The target was the HTH-type transcriptional regulator KmtR from an unclassified Streptomyces.

Target sequence: MFALLADSTRLHLLWLLAQEEADVGTLSELCAASRTGVSQHLAKLRLAGLVDTRREGRHVVYRLTDGHLRRLVIEALSHADHRVTGAAAHD

Starting antibody Fv: VH: EVQLVESGGGVVQPGGSLRLSCAASGFILGNVSMHWVRQAPGKGLEWVSVINFIGGKTYYADSVKGRFSISRDDSKNSLYLQMNSLRTEDTALYYCAKSYLLLDPETGRLNYLLGVWGQGTTVTVSS VL: QSVLTQPPSASGTPGQRVTISCSGSSSNIGSYYVNWYQQLPGTAPKLLIYSDNRRPSGVPDRFSGSKSGTSASLAISGLQSEDEADYYCAAADNSGGLVFGGGTKLTVL

Predicted structure:
Amino acid sequence: MFALLADSTRLHLLWLLAQEEADVGTLSELCAASRTGVSQHLAKLRLAGLVDTRREGRHVVYRLTDGHLRRLVIEALSHADHRVTGAAAHD
Amino acid sequence: EVQLVESGGGVVQPGGSLRLSCAASGFILGNVSMHWVRQAPGKGLEWVSVINFIGGKTYYADSVKGRFSISRDDSKNSLYLQMNSLRTEDTALYYCAKSYLLLDPETGRLNYLLGVWGQGTTVTVSS
Amino acid sequence: QSVLTQPPSASGTPGQRVTISCSGSSSNIGSYYVNWYQQLPGTAPKLLIYSDNRRPSGVPDRFSGSKSGTSASLAISGLQSEDEADYYCAAADNSGGLVFGGGTKLTVL
């Protein structure tokens, strides 16, 4: 799991999927990453059991596999967010 | 289909209170950041408040801080804005908006993308 | 309380290129991405440009955005009559919220 979280694009994908399920096209757009690169990252995440899929029409929609993973992703990335936004966040 | 429907607007006297509602469908409201944005007649957009998906943390524009309270009810998939001590300058069309919150993992910069908006509900504060 | 500065109006003729400026400070545009919203008459705003220069699906490529320092710009090439709308820039600020520009009414002559 930790090695899968070391890549910044995969972290961003998990952060987006914690908010809402999405297809590759949407994730590629929001991450500013190639469709091929996003597909490869999602394949790694799917193989590791971190995301799964369903078919919606002609699109494959990705989601986090469970609510525990969602909470873990939010907790991990909120901590990183505090390190950078802490100076901007004031009383 | 993702939809937001605001309600609860009306006419109220200065000093009064009003509670706006925003019913969401097509997504889980508690998983995303939600905003209120208002627009006075003939004027521009003014951001009012956000409840973000990170621990439900809330932020307010200075013009409403201490008078307005944003909240959500996950069981009803709904967002609320409790407005107290209303003033004539609070007269506006109130939109709710759903956002993605983008995060640059390298810099930690945040970006709210207000991608889905409701039709708005009108609040008129007059004597 | 911060407001991003936009010209109150802009105009052009069909086929022209017009630009709309947005000026802020280091506490908003200088530290955060700029998004642009289009509001057609009588409708809710619509996301037009995000993260300074990216277009959502469905937005024509004649809309483009850029940012330099504490200023941002929306450019519309090949101006069309349906582009007549109000345009708003927006950014996060250091207080944890958002700030909008005052809006620019674009008239297509």

All structures and binding changes described here were predicted by a computational model, and none was observed experimentally.

Binding was first examined for the H:L102I variant, and the predicted result was a large loss relative to the starting design. H:Leu102, in CDR-H3, had rested against the target's Leu30 (H: and L: mark the heavy and light chains, each numbered sequentially; target residues have no prefix). With isoleucine, the complex could not be modelled reliably. The two side chains are equally large, so branching nearer the backbone may have been the difficulty.

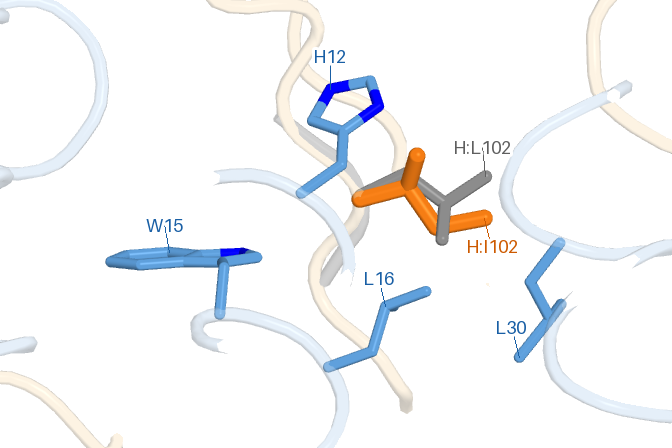
H:L102I near His12, Trp15, Leu16 and Leu30, with the old side chain in gray, the new one in orange and target residues in blue. Dashes in these pictures mark polar contacts in a single prediction; a bond that most other predictions lack is treated as absent in the text.

The computed consequence of H:Y100G+H:L113Y was greatly weakened binding. In CDR-H3, H:Tyr100 had hydrogen-bonded to Glu20 and lain against both Glu20 and Leu30, while H:Leu113 only grazed Leu30. No dependable placement emerged for the variant. Glycine removes a side chain and loosens the backbone, but the added bulk at H:113 could also have contributed.

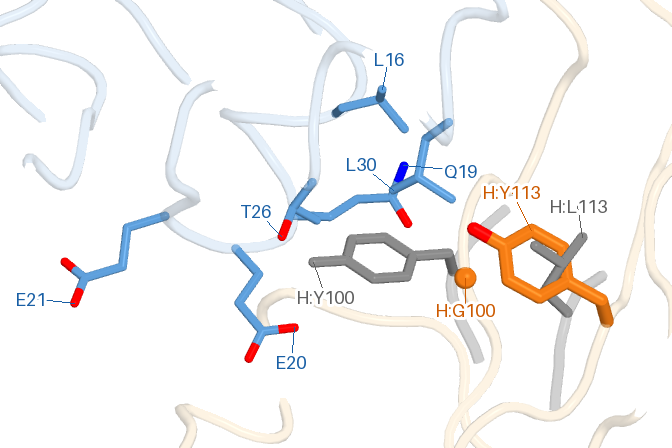
H:Y100G+H:L113Y laid onto the earlier design's pose, near Leu16, Gln19, Glu20 and Leu30.

The predicted affinity of H:L102W+L:P56K, set against the starting design, came out far behind. The model again failed to settle on a binding arrangement. L:Pro56 in CDR-L2 had made only marginal contact with Glu29, so suspicion fell on the large indole replacing H:Leu102 beside Leu30, although the swaps were not separated.

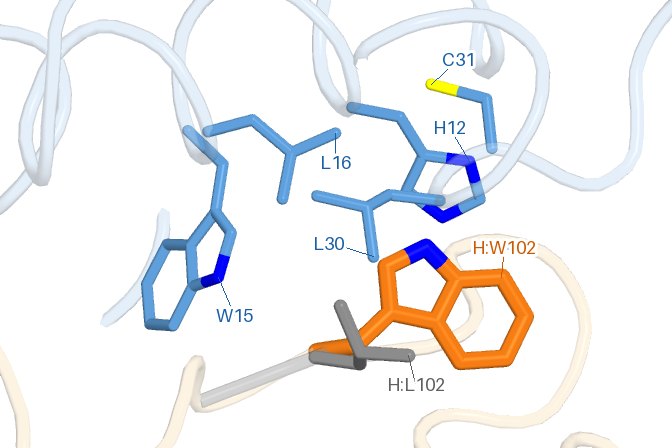
H:L102W among His12, Trp15, Leu16, Leu30 and Cys31.

For H:T107S+L:N94S, the modelled result was parity with the starting design, which remained the current lead. The CDR-H3 swap gave up a faint contact with Val84. In CDR-L3, L:Ser94 lay against Arg83 where the asparagine had brushed Ala88, and L:Tyr32 gained packing and a hydrogen bond with Asp81. These added contacts near the target's C-terminus brought no evident benefit.

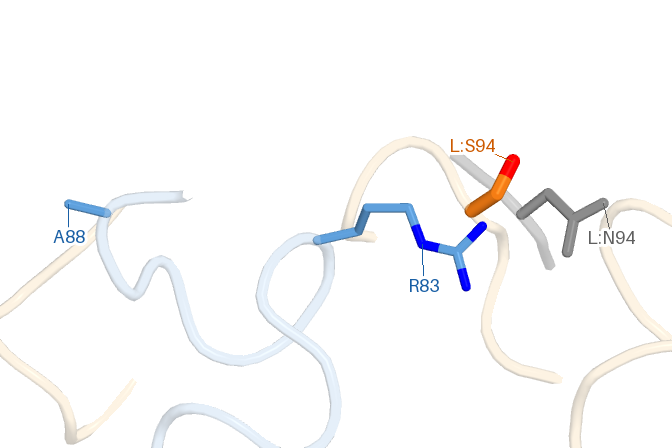
L:N94S beside Arg83 and Ala88.

The consequence of H:S33A+H:P105L was a predicted strengthening of binding, and this variant became the current lead. H:Pro105 in CDR-H3 had contacted Ser8 and His12; leucine kept both and also reached Leu11, while H:Leu110 lost its contact with Thr85. Neither residue at H:33 in CDR-H1 engaged the target consistently. The longer nonpolar side chain at H:105 was thus the likelier cause, though an indirect contribution from alanine remained possible.

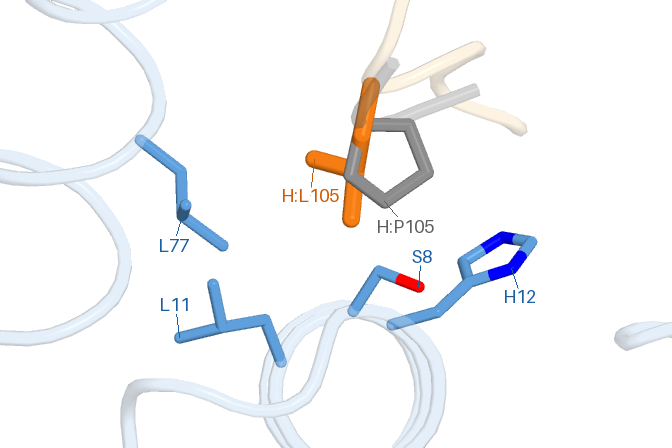
H:P105L with Ser8, Leu11, His12 and Leu77.

The computed affinity of L:Y50F+L:N94S came out ahead of the current lead, and both swaps were carried forward. The framework residue L:Tyr50 had donated a hydrogen bond to the backbone of Glu29. Phenylalanine, lacking the hydroxyl, instead sat against Glu29 and Leu30. L:94 had no persistent contact before or after, and its swap had already appeared in a neutral variant, which suggested that nonpolar packing at L:50 was worth more than the hydrogen bond.

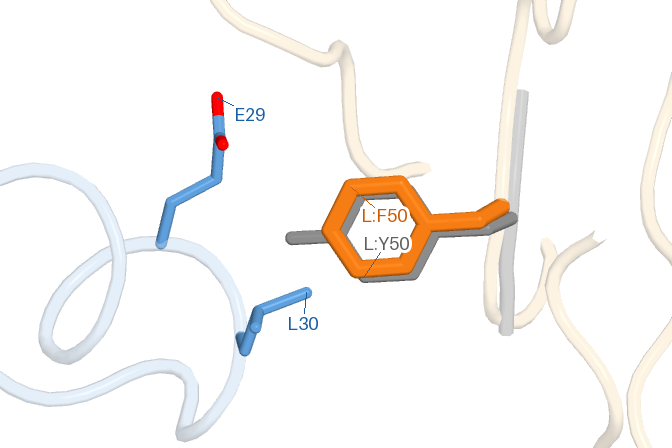
L:Y50F beside Glu29 and Leu30.

With H:Y100N+L:F50L, the predicted result was a large loss relative to the current lead. Both aromatic rings had lain against Leu30. H:Asn100 merely skimmed Gln19, Glu20 and Leu30, L:Leu50 kept only a faint contact with Glu29, and the antibody shifted on the target. Stripping nonpolar cover from Leu30 at two positions at once was a plausible explanation.

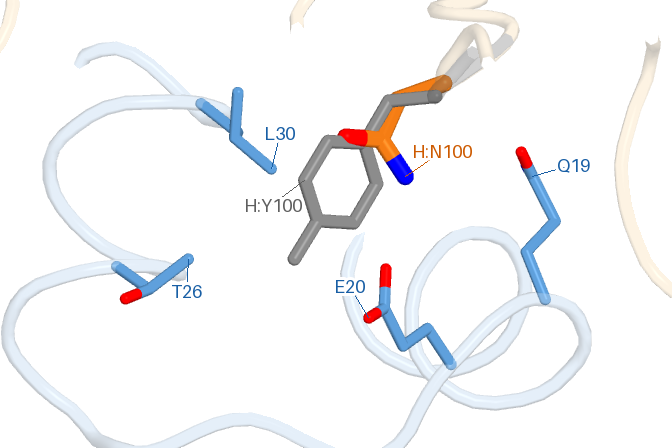
H:Y100N near Gln19, Glu20, Thr26 and Leu30.

Modelling H:G30Y gave preserved binding, and the current lead was unchanged. Glycine at this CDR-H1 position had been at the very edge of contact with Arg70, and so was tyrosine. The ring apparently found no surface to bury.

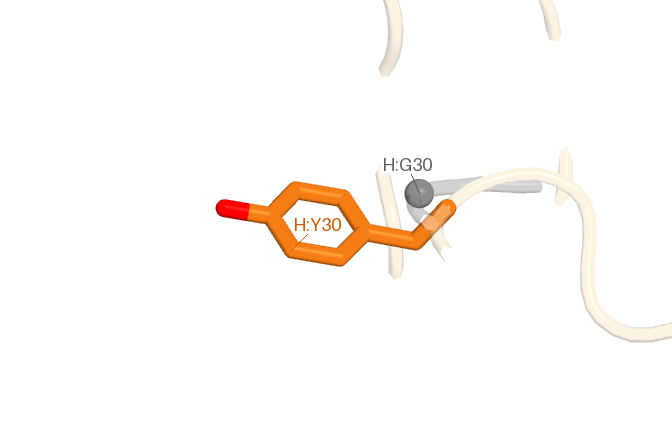
H:G30Y, with no target residue close enough to be drawn.

The predicted affinity of H:L105Y+L:F50Y came out far behind that of the current lead. H:Tyr105 contacted Leu11, His12 and Leu77 but lost the leucine's contact with Ser8. L:Tyr50 recovered its hydrogen bond to the Glu29 backbone and no longer packed against Leu30. Either swap could have been costly, since each put a hydroxyl-bearing ring where a wholly nonpolar side chain had been.

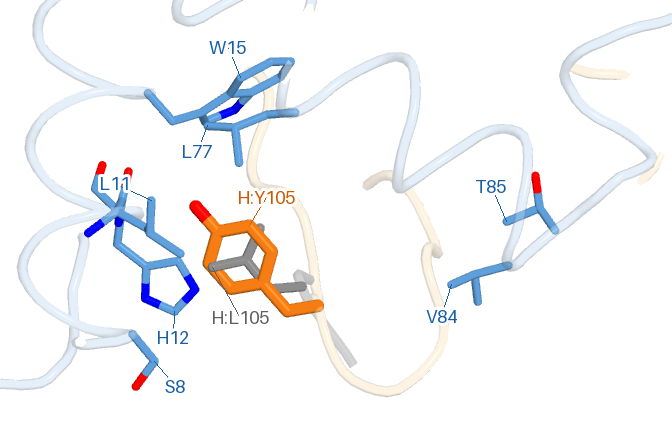
H:L105Y with nearby target residues, including Ser8, Leu11, His12, Trp15 and Leu77.

Binding was next examined for H:I54H+H:Y100W, and the computed result was parity with the current lead, so neither swap was kept. In CDR-H2, histidine retained the isoleucine's contact with Ser78 but exchanged Trp15 for Ile74. H:Trp100 extended beyond Leu30 to Leu16, Gln19 and Glu20. There was evidently room for a larger ring, although the broader contact gave the pair no net advantage.

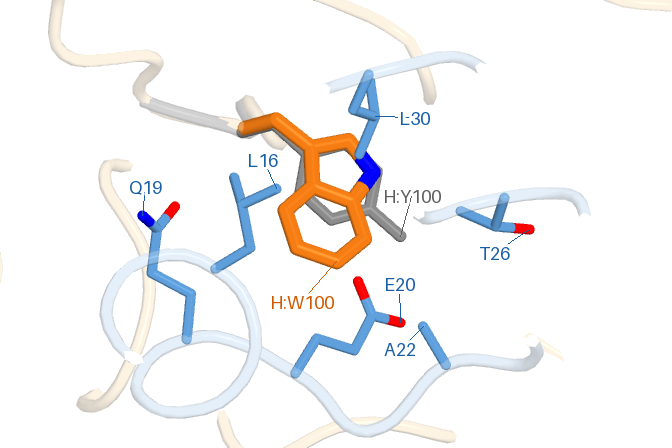
H:Y100W near Leu16, Gln19, Glu20 and Leu30.

The predicted consequence of H:G30Y+H:Y100L+H:L113R+L:R54K was preserved binding, and the current lead stood. H:Tyr30 again remained peripheral to Arg70, H:Leu100 contacted Gln19 and Leu30, and L:Lys54 in CDR-L2 lay against Ala32 as the arginine had. H:Arg113 formed a salt bridge with Glu29 and packed against Leu30, but H:Leu102 lost its own contact with Leu30. Gains and losses may have cancelled. In this combination, H:100 did not need to be aromatic.

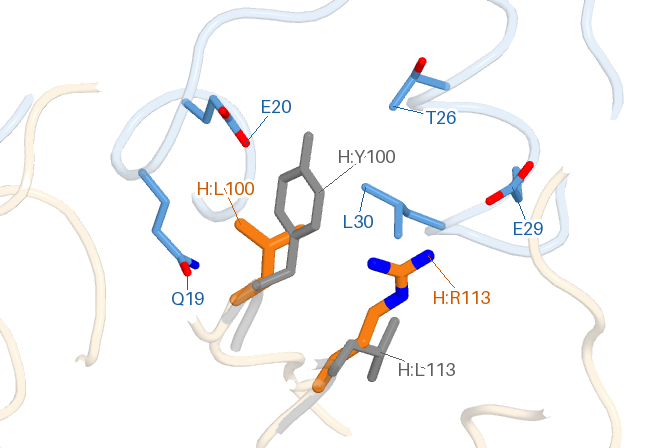
H:Y100L+H:L113R near Gln19, Glu20, Thr26, Glu29 and Leu30.

The modelled affinity of H:G55E came out ahead, making it the current lead. The CDR-H2 glycine had no regular target contact, and glutamate brought a negative charge near Glu75, which would ordinarily be unfavorable. Elsewhere, H:Gly108 gained a backbone-to-backbone hydrogen bond with Asp81 and H:Leu110 met Trp15, while H:Ile54 drew away from Trp15 and H:Leu102 from Leu30. The gain belonged to this single swap, but the contacts did not explain it.

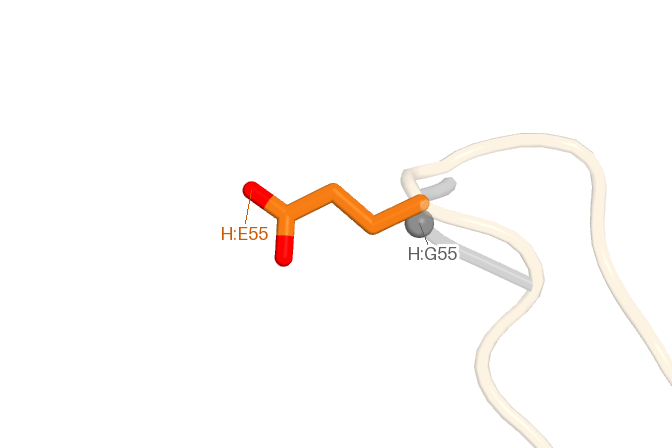
H:G55E, shown without target residues because none lies near enough.

For H:Y100V+L:S27P+L:R55Y+L:S94G, the predicted result was a gain over the current lead, and all four swaps were carried forward. H:Val100 gave up the tyrosine's hydrogen bond to Glu20 and only lightly touched Leu16, Gln19 and Leu30. L:Pro27 in CDR-L1 lost a faint contact with His90, L:55 in CDR-L2 stayed marginal to Glu29, and L:94 remained out of steady contact.

The new contacts arose at other positions. H:Leu102 returned to Leu30, H:Leu105 packed against Leu11, and L:Arg54 hydrogen-bonded to the Leu30 backbone, while the recent contacts of H:Gly108 and H:Leu110 disappeared. A smaller residue at H:100 may have let its neighbors settle more closely, but no swap could be credited individually.

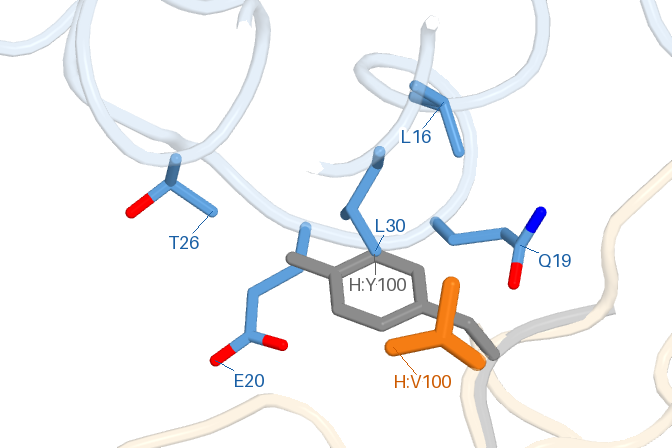
H:Y100V near Leu16, Gln19, Glu20, Thr26 and Leu30.

The computed consequence of H:N31G+H:G108E+H:L110I+L:R54K was weakened binding. H:Asn31 in CDR-H1 had lain against Gln19 and Arg70 and hydrogen-bonded to Arg70 through both backbone and side chain; glycine left only glancing contacts. L:Lys54 kept Ala32 but lost the hydrogen bond to Leu30. In CDR-H3, H:Glu108 gained contact with Ala80 and H:Ile110 stayed peripheral. The lost hydrogen bonds offered the simplest explanation.

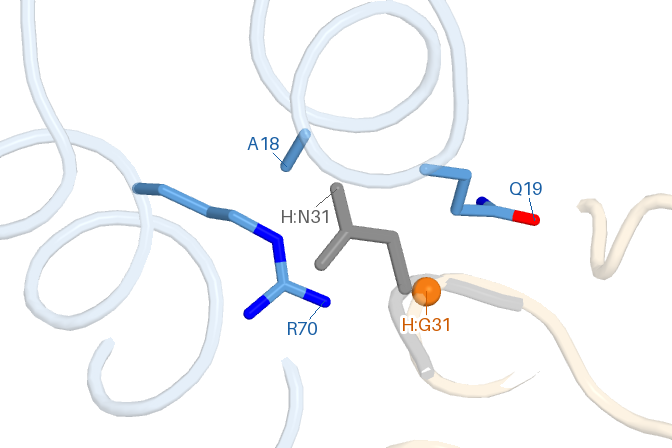
H:N31G beside Ala18, Gln19 and Arg70.

Set against the current lead, the predicted affinity of H:F53D+H:L103I came out far behind. H:Phe53 in CDR-H2 had covered Trp15, Gln19 and Ile74, and aspartate traded all three for a salt bridge with Arg70. In CDR-H3, H:Ile103 preserved the leucine's contacts with Trp15 and Leu77, and H:Leu110 gained one with Asp81. The loss therefore probably came from putting a charge on a largely nonpolar patch, at a cost the salt bridge did not repay.

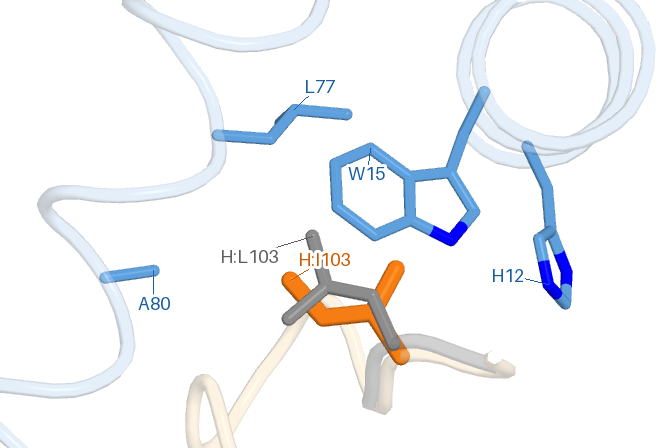
H:L103I among His12, Trp15, Leu77 and Ala80.

The modelled result for H:F53L+H:L101V was parity with the current lead, which was retained. H:Leu53 reached the same three residues as phenylalanine. In CDR-H3, H:Val101 still lay against Trp15 and kept the backbone hydrogen bonds to Trp15 and Gln19, which need no particular side chain. Nonpolar character seemed to matter more than exact size at these positions.

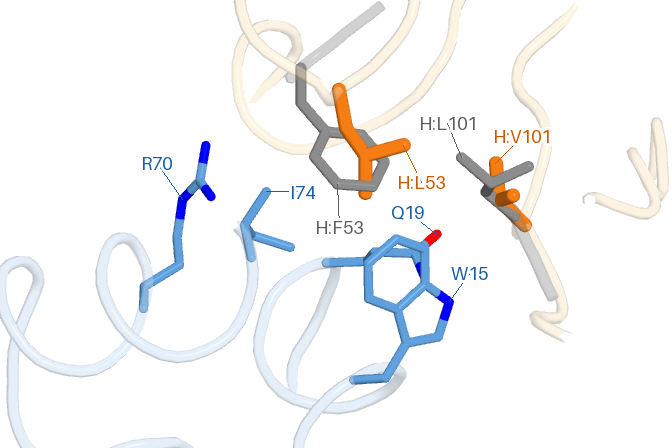
H:F53L+H:L101V with Trp15, Gln19, Arg70 and Ile74.

The predicted consequence of H:V32N was weakened binding. H:Val32 in CDR-H1 had sat against Gln19, whereas asparagine only brushed Gln19 and Glu20. The neighboring H:Asn31 also lost its backbone hydrogen bond to Arg70, suggesting that valine both supplied packing and helped hold the loop in position.

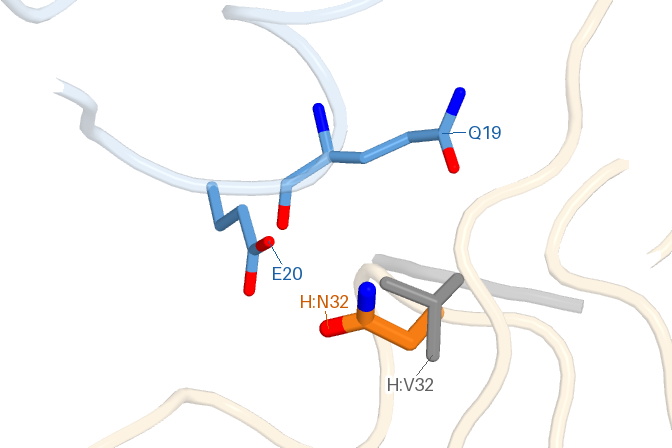
H:V32N beside Gln19 and Glu20.

The computed affinity of H:K98R came out behind that of the current lead. Arginine, at the base of CDR-H3, kept the lysine's salt bridge with Glu20, and H:Leu110 gained contact with Asp81. The contacts did not account for the loss, though the bulkier guanidinium group may have fitted less well.

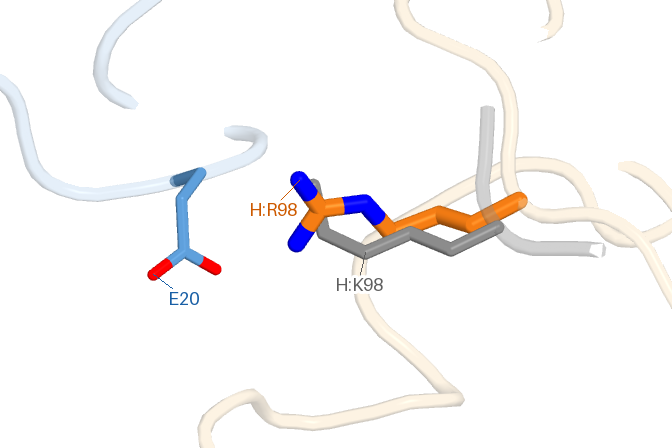
H:K98R beside Glu20.

The best design overall was therefore the H:Y100V+L:S27P+L:R55Y+L:S94G variant, which was predicted to bind far better than the starting antibody and had a confidently modelled interface. Relative to the start, it carried H:S33A+H:G55E+H:Y100V+H:P105L+L:S27P+L:Y50F+L:R55Y+L:N94G.

Final sequence: VH: EVQLVESGGGVVQPGGSLRLSCAASGFILGNVAMHWVRQAPGKGLEWVSVINFIEGKTYYADSVKGRFSISRDDSKNSLYLQMNSLRTEDTALYYCAKSVLLLDLETGRLNYLLGVWGQGTTVTVSS VL: QSVLTQPPSASGTPGQRVTISCSGSSPNIGSYYVNWYQQLPGTAPKLLIFSDNRYPSGVPDRFSGSKSGTSASLAISGLQSEDEADYYCAAADGSGGLVFGGGTKLTVL

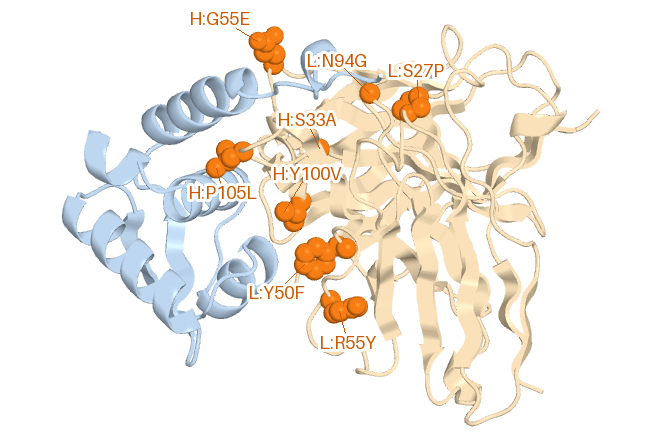
The whole final complex, with the target in pale blue, the binder in pale orange and side chains that differ from the start as orange spheres.

Taken together, the predictions favored nonpolar cover over two regions of KmtR. The first, around Trp15, was served by phenylalanine or leucine at H:53, leucine or valine at H:101, and H:Leu103, with H:Leu105 extending the contact to Ser8, Leu11 and His12. The second, around Leu30, favored H:Leu102 and a phenylalanine without the hydroxyl at L:50. Nearby, H:100 accommodated hydrophobic residues from valine to tryptophan, always tested alongside other swaps.

The favored polar contacts ran from H:Asn31 to Arg70, supported by H:Val32 against Gln19, from H:Lys98 to Glu20, and from the H:101 backbone to Trp15 and Gln19. L:Arg54 and L:Ser57 added hydrogen bonds to Leu30 and Glu29, respectively. Glutamate was preferred to glycine at H:55 for reasons that remained unclear.

The predictions argued against isoleucine at H:102, asparagine at H:32 and arginine at H:98, each tested alone. Combined swaps also cast doubt on aspartate at H:53, glycine at H:31, glycine or asparagine at H:100, tryptophan at H:102 and tyrosine at H:105. An added salt bridge or peripheral contact was not enough on its own, and the model generally favored designs that kept Trp15 and Leu30 covered by well-fitting nonpolar side chains.